# Side-chain changes in a nanobody against the art-1 ubiquitin-like domain

The target is the ubiquitin-like domain of art-1, a probable very-long-chain enoyl-CoA reductase from Caenorhabditis elegans.

Target sequence: VYDAKRTDNLIITLEGISGSETIKAIKKRIAQKKLKLTEERQALRVEPKGKPLADDQKLSDLGLSSQKAVLYVRDLGPQ

Starting nanobody, numbered sequentially along the chain: DVQLVESGGGLVQPGGSLRLSCAASGRTSSIEVMGWFRQAPGKAREFVVAIFSDGTTVDAVSLEGRFTISRDNAKNTVYLQINSLRPEDTAVYYCASILARGGFRIDSEGGFDYWGQGTLVTVSS

Co-folded model of the target and the binder:
């Protein structure tokens, strides 16, 4: 492994969200942050590795029903 | 123009904690993002953490959550709390800002408009 310290993911902490929001809605919120990270480029996870979350999952079902959500975001690159 | 001045660097022991400050002056009402980068000896400058004007924060995953950014809007100041310090955290830490504009990338230095002079953190082993 050439660069073990390179980040494949970012950790985003979003505030003012509700547990009834879906992952799709969260991707839209992230896209609106002017990060040049459109919804289709986002893979969201609750842990650094593993399967990306599905768009129809709700934050409450993932244990993220508080006012803050901490998520790992990988940029999938141009689609 | 925006001026950024870091402070709070110094020598700490492994396992310790340190809090860096970055005071902003000038066109501070136009700032959309403030953040921290660091540059270890012989390495490229790397993203640590940033905070948006609405309180959203973004962290580098590789830093394992040991770095926390906070903001005091009354003082136009952001802070970087560094916990569980390790020798590999030794670096010059830079504050940087993005003024409100179109899209940008916060995980690379090329997206930031203004930079401070840096403050050195040394973790003795």
């Amino acid at each position: 492994v050439y660069d073990a310290k390179r980040t494949d993911n970012l950790i985003i902490t979003l505030e003012g969200i509700s547990g009834s929001e879906t992952i799709k809605a969260i991707k839209k919120r992230i896209a609106q942050k002017k990060l040049k990270l459109t919804e289709e480029r986002q893979a969201l996870r609750v842990e650094p590795k593993g399967k990306p979350l599905a768009d129809d999952q709700k934050l409450s079902d993932l244990g993220l029903s508080s006012q803050k959500a901490v998520l790992y975001v990988r940029d999938l690159g141009p689609q | 123009d925006v001026q950024l001045v870091e402070s709070g660097g110094g020598l700490v022991q492994p396992g310790g904690s340190l809090r860096l400050s970055c005071a902003a002056s000038g066109r501070t009402s136009s700032i959309e993002v403030m953040g921290w980068f660091r540059q270890a000896p012989g390495k490229a400058r790397e993203f640590v953490v940033a905070i948006f004007s609405d309180g959203t924060t973004v962290d580098a995953v590789s830093l394992e959550g040991r770095f926390t950014i906070s903001r005091d809007n009354a003082k136009n100041t952001v802070y970087l709390q560094i916990n569980s310090l390790r020798p590999e955290d030794t670096a010059v830490y830079y504050c940087a800002s993005i003024l409100a504009r179109g899209g940008f990338r916060i995980d690379s230095e090329g997206g930031f408009d203004y930079w401070g002079q840096g403050t050195l953190v040394t973790v003795s082993s």

All structures and binding outcomes here are computational predictions, and none has been measured.

## The CDR2 backbone and the CDR3 loop

The first design changes binder D59, which lies in CDR2, rests against target I11 and shares a backbone hydrogen bond with it. In this binder, D59→A is predicted to boost binding. Alanine keeps only the backbone bond, and may help by removing a charge beside a hydrophobic side chain. This design becomes the parent sequence.

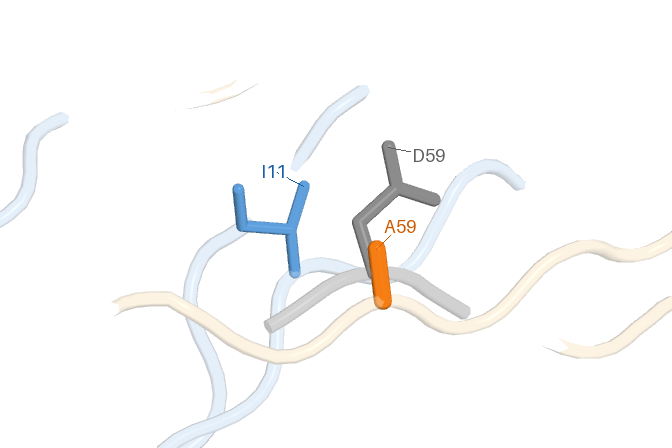
D59→A beside target I11, with the old side chain in gray, the new one in orange and target residues in blue. In every panel, a dashed line is a polar contact in that particular model; a bond that most other predictions lack is treated as absent in the text.

Binder F104, in CDR3, only grazes target K34, L35 and K36 in the parent sequence. F104→Y is probably indistinguishable from the parent in predicted binding. Tyrosine makes the same light contacts, so its hydroxyl appears to add little, and the change is not kept.

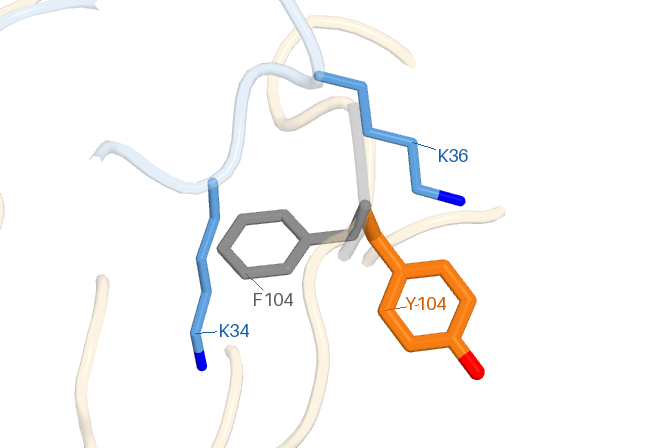
F104→Y with target K34 and K36.

Binder G110, also in CDR3, has no stable contact with the target. When G110→D is introduced, predicted binding holds steady. The aspartate finds no partner either. Hydrogen bonds appear from binder F104 to target K34 and from binder D107 to target T7, without evident benefit, and G110 stays.

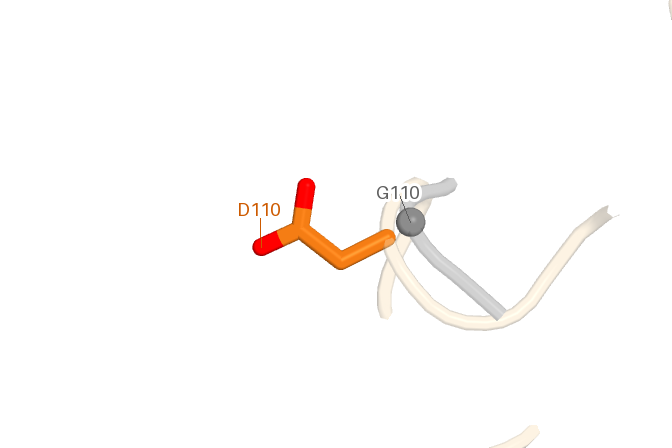
G110→D, with no target residue close enough to be drawn.

The backbone of CDR3 residue R101 hydrogen-bonds to target K34. Once R101→Y is introduced, the nanobody is predicted to become a weaker binder. Tyrosine only brushes K34, and binder D107 loses contact with target T7, suggesting that arginine helps position the loop.

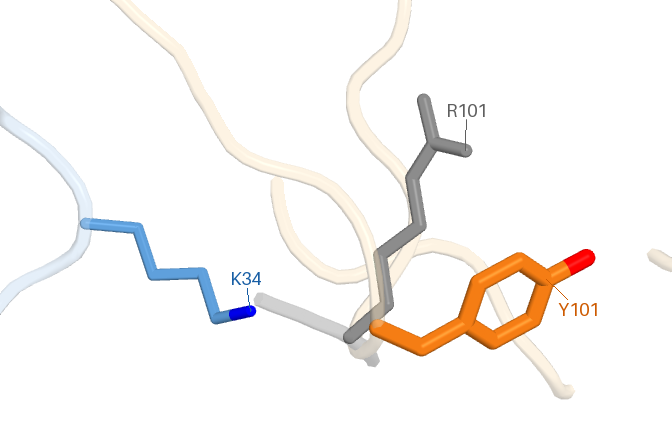
R101→Y near target K34.

## CDR3 and the surface around target K33–L35

The next design combines F52→L in CDR2 with D107→E in CDR3. Binder F52 lies against target K33 and L35, and D107 against target T7. The pair seems to help predicted binding greatly. L52 retains the K33 contact, while E107 forms a salt bridge with target R6, plausibly through its longer reach. Binder F104 gains a backbone bond to target K34 and contact with L35. Neither change can be credited separately, and both enter the parent sequence.

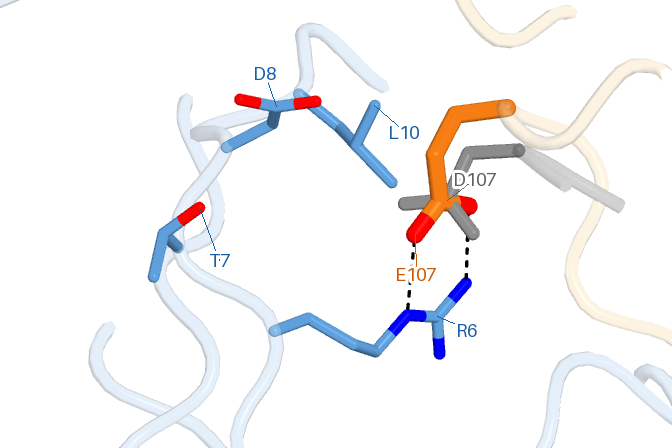
D107→E with target R6, T7, D8 and L10.

Binder V58, in CDR2, covers target L10 and I12, while F104 now sits against K34 and L35. Together, V58→L and F104→E reduce predicted binding. L58 reaches only I12, E104 makes marginal contact, and binder E32 and R101 lose their links to target K34. Binder R105 gains a salt bridge to target D75, but E107 also approaches that acid. Poorer hydrophobic fit at either changed site could be responsible.

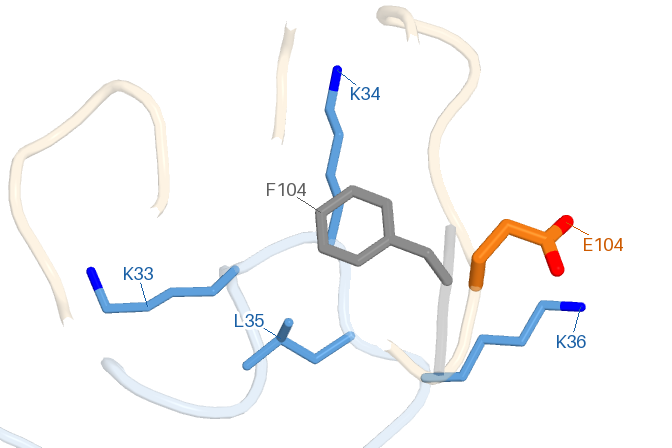
F104→E with target K33, K34, L35 and K36.

Binder D54, in CDR2, forms a salt bridge with target K33. For D54→E, the model suggests no real difference from the parent sequence. Glutamate preserves the bridge and adds contact with the lysine, so either acid appears to serve. D54 is retained.

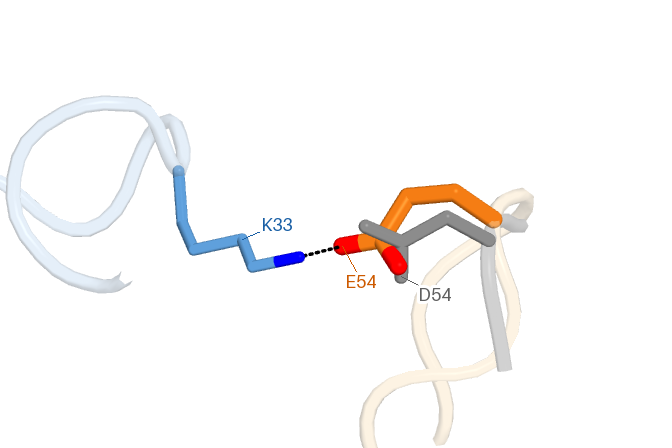
D54→E beside target K33.

CDR3 residue R105 hydrogen-bonds to the backbone of target A4 and leans on R6, despite the nearby positive charges of target R6 and R41. When R105→S is introduced, predicted binding declines. Serine merely skims target K36, the salt bridge from binder E107 to R6 disappears, and binder E32 loses its close contact with K34. Arginine's reach may outweigh the charge repulsion.

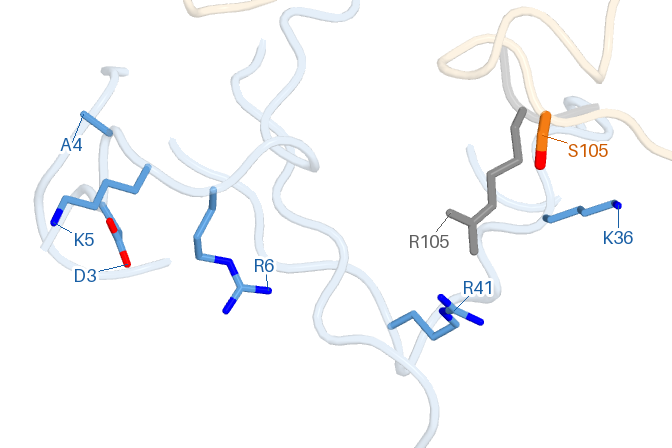
R105→S with target A4, R6, K36 and R41.

Another design pairs F104→L with R105→I, replacing the ring against target K34 and L35 and the arginine that reaches A4 and R6. With both introduced, the nanobody is expected to become a much weaker binder. No reliable binding arrangement emerges, so the new contacts are unknown, although losing either large side chain could unsettle CDR3.

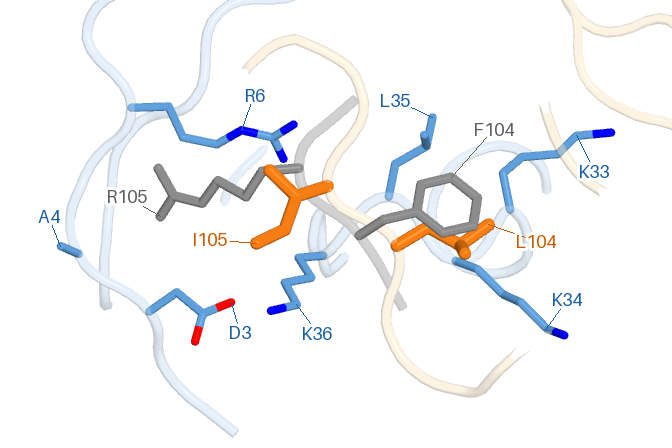
F104→L and R105→I overlaid on the parent's pose, with target A4, R6, K34 and L35.

A59→V alters the residue paired with the backbone of target I11, and the accompanying R105→D reverses the charge beside target A4 and R6. The combination seems to hurt predicted binding severely. V59 keeps the backbone bond, but D105 makes no lasting contact, and binder E32 no longer rests on target K34. New contacts from binder E64 to target Y72 and binder E107 to target L10 do not compensate. Simple charge matching apparently does not rescue position 105, though valine may share the blame.

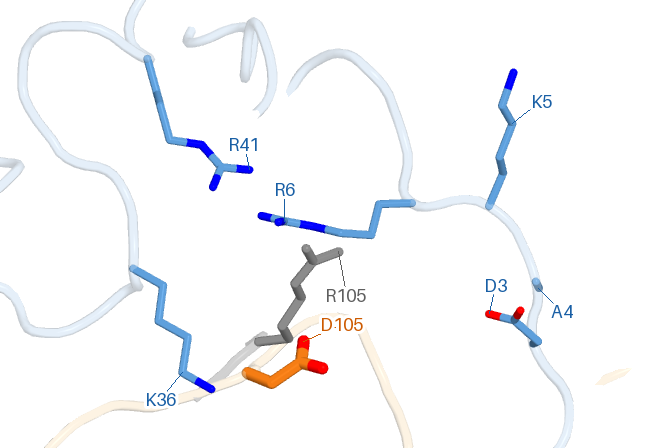
R105→D with target A4, R6, K36 and R41.

## The CDR2 face and neighboring loops

Binder L52 rests against target K33. In this binder, L52→N sharply reduces predicted binding, and the model cannot place the nanobody with confidence. Asparagine is close to leucine in size but polar, which suggests that this site needs a nonpolar surface against the lysine's hydrocarbon stem.

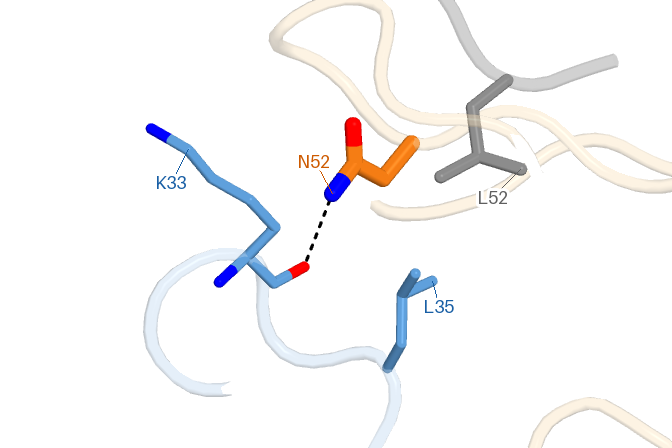
L52→N with target K33 and L35.

The following design carries V58→N, at the contact with target L10 and I12, and A59→D, at the backbone bond to I11. It is predicted to bind far more loosely than the parent sequence and has no well-defined docking position. Polar groups probably suit this hydrophobic stretch poorly. That fits the earlier comparison at position 59, but the effect of N58 is not isolated.

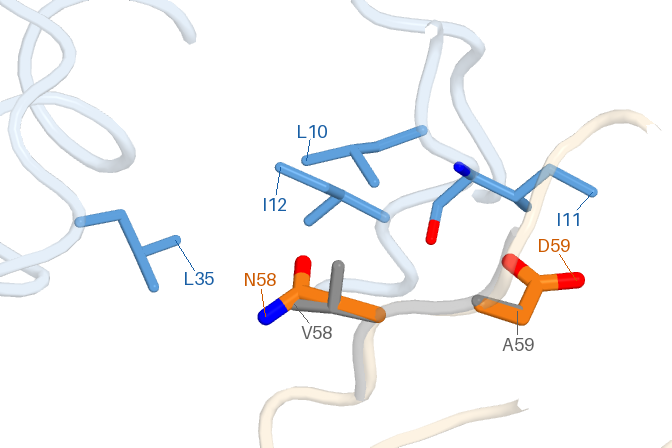
V58→N and A59→D overlaid on the parent's pose, with target L10, I11, I12 and L35.

Binder R105 and E107 both contact target R6, the latter through a salt bridge. When R105→Y and E107→D are introduced, predicted binding declines steeply, and the complex cannot be modelled reliably. The shorter acid may miss R6, and tyrosine may be unable to replace arginine's contacts.

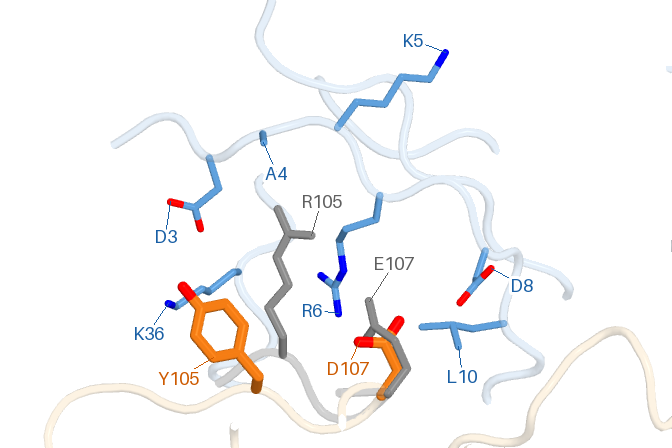
R105→Y and E107→D overlaid on the parent's pose, with target A4, R6, D8 and L10.

T56→I removes a CDR2 hydroxyl where the binder hydrogen-bonds to target K33, and R105→K replaces the arginine beside target A4 and R6. Once both are introduced, the nanobody is predicted to become a much weaker binder. Its placement is uncertain. Keeping a positive charge at 105 is not enough in this pairing, but the lost hydroxyl could equally explain the result.

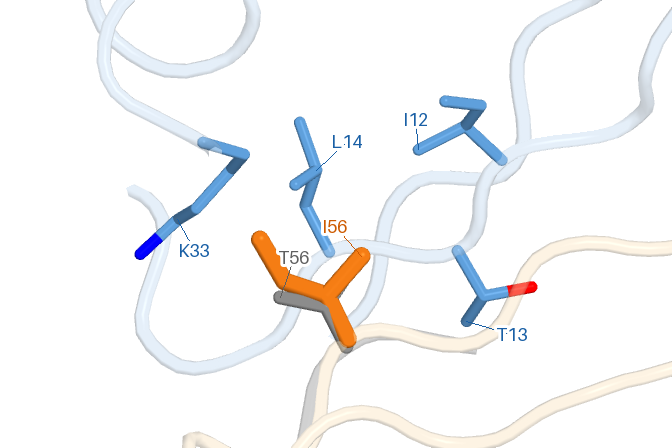
T56→I with target I12, T13, L14 and K33.

The next design joins V33→A, at a CDR1 position with no stable target contact, to F104→Y, at the ring against target K34 and L35. The pair seems to help predicted binding. A33 makes no steady contact and Y104 keeps the contacts of phenylalanine, while binder L52 now also reaches target L35. F104→Y alone was neutral in an earlier parent, so alanine may let neighboring residues settle, but it is never tested alone. Both changes join the parent sequence.

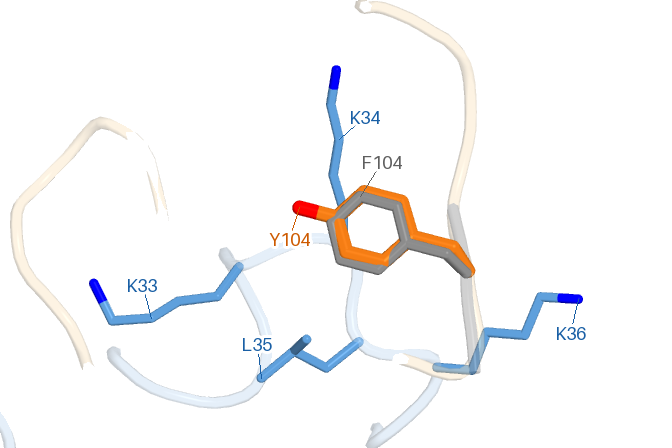
F104→Y with target K33, K34, L35 and K36.

Binder Y104 shares a backbone bond with target K34 and lies against K34 and L35. In this binder, Y104→L greatly reduces predicted binding. Leucine retains those contacts, so they do not explain the loss. Binder R101 loses its bond to K34 and R105 moves away from target R41, hinting that an aromatic ring supports the loop's shape.

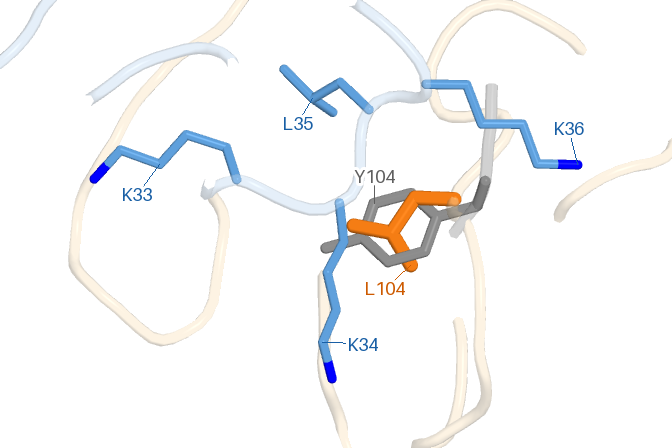
Y104→L with target K33, K34, L35 and K36.

Binder T57, in CDR2, pairs with target T13 through a backbone hydrogen bond. T57→I probably leaves predicted binding where it was. Isoleucine keeps the bond, which does not depend on threonine's hydroxyl, and the parent sequence is unchanged.

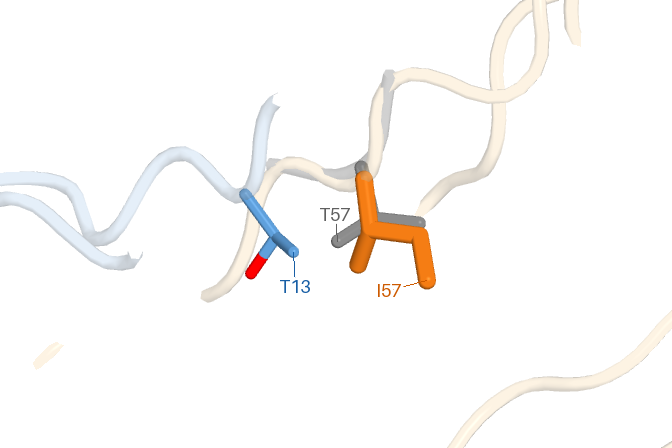
T57→I beside target T13.

Binder L52 contacts target K33 and L35, and V58 contacts target L10 and I12. When L52→K and V58→I are introduced, predicted binding falls sharply, and no trustworthy complex is obtained. A lysine beside target K33 could be repelled, in keeping with a nonpolar preference at 52, although the larger I58 may also fit badly.

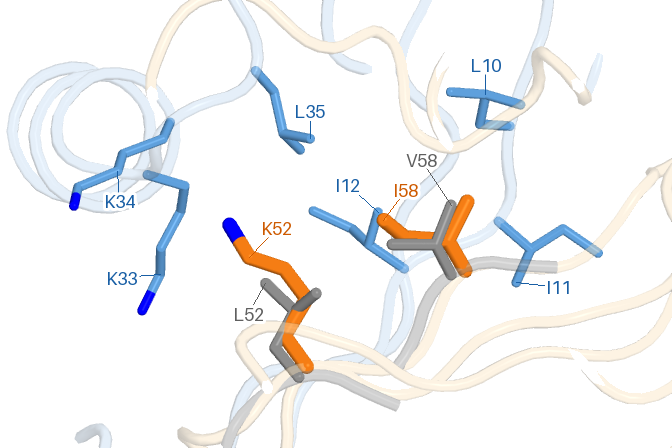
L52→K and V58→I with target L10, I12, K33 and L35.

T57→Y changes the backbone partner of target T13, and R101→Q changes the residue whose backbone bonds to target K34. With both introduced, the nanobody is predicted to become a much weaker binder. Y57 keeps its bond and adds contact with T13, whereas Q101 only grazes K34. The resemblance to R101→Y points toward the loss of arginine, without clearing Y57.

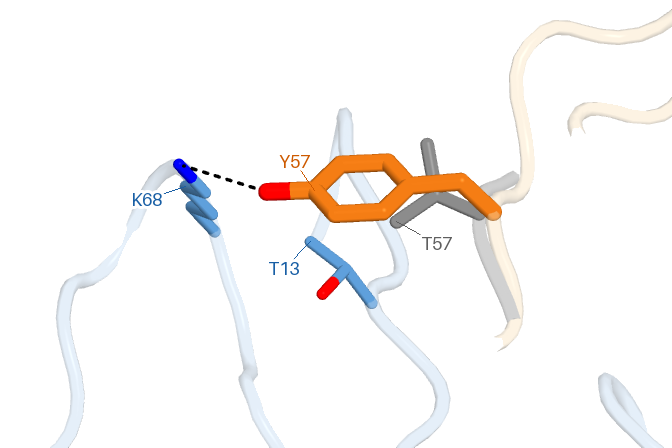
T57→Y with target T13 and K68.

## The assembled interface

The best design carries V33→A, F52→L, D59→A, F104→Y and D107→E. It has a confidently modelled interface and is predicted to bind far better than the starting nanobody.

Final sequence: DVQLVESGGGLVQPGGSLRLSCAASGRTSSIEAMGWFRQAPGKAREFVVAILSDGTTVAAVSLEGRFTISRDNAKNTVYLQINSLRPEDTAVYYCASILARGGYRIESEGGFDYWGQGTLVTVSS

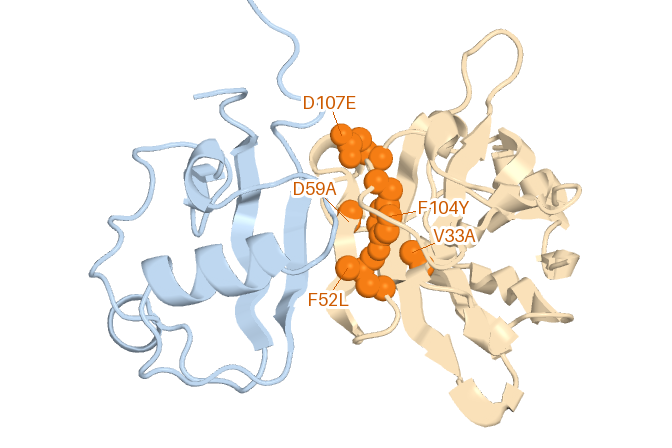
The final complex, with the target in pale blue, the binder in pale orange and the changed side chains as orange spheres.

The predictions favor a binder that pairs its backbone with the target's N9–T13 stretch through positions 57, 59 and 61. Along this stretch, they favor valine at 58 against target L10 and I12, alanine over aspartate at 59, and either threonine or isoleucine at 57. Framework V61, never varied, adds contacts with target N9–I11 and Y72.

Around target K33–L35, the favored binder offers acids at 32 and 54, a hydroxyl at 56, and nonpolar side chains at 52 and 106, although 32 and 106 are untested and 56 is changed only in a pair. CDR3 fares best with an aromatic ring at 104 and arginines at 101 and 105, even though the target is positively charged nearby. A33 and E107 each arrive in a favorable pair, but neither holds a steady target contact in the final model.

The predictions argue against polar or charged residues at 52, nonaromatic residues at 104, and replacing either arginine. Every design that alters V58 also fares worse, though always alongside another change.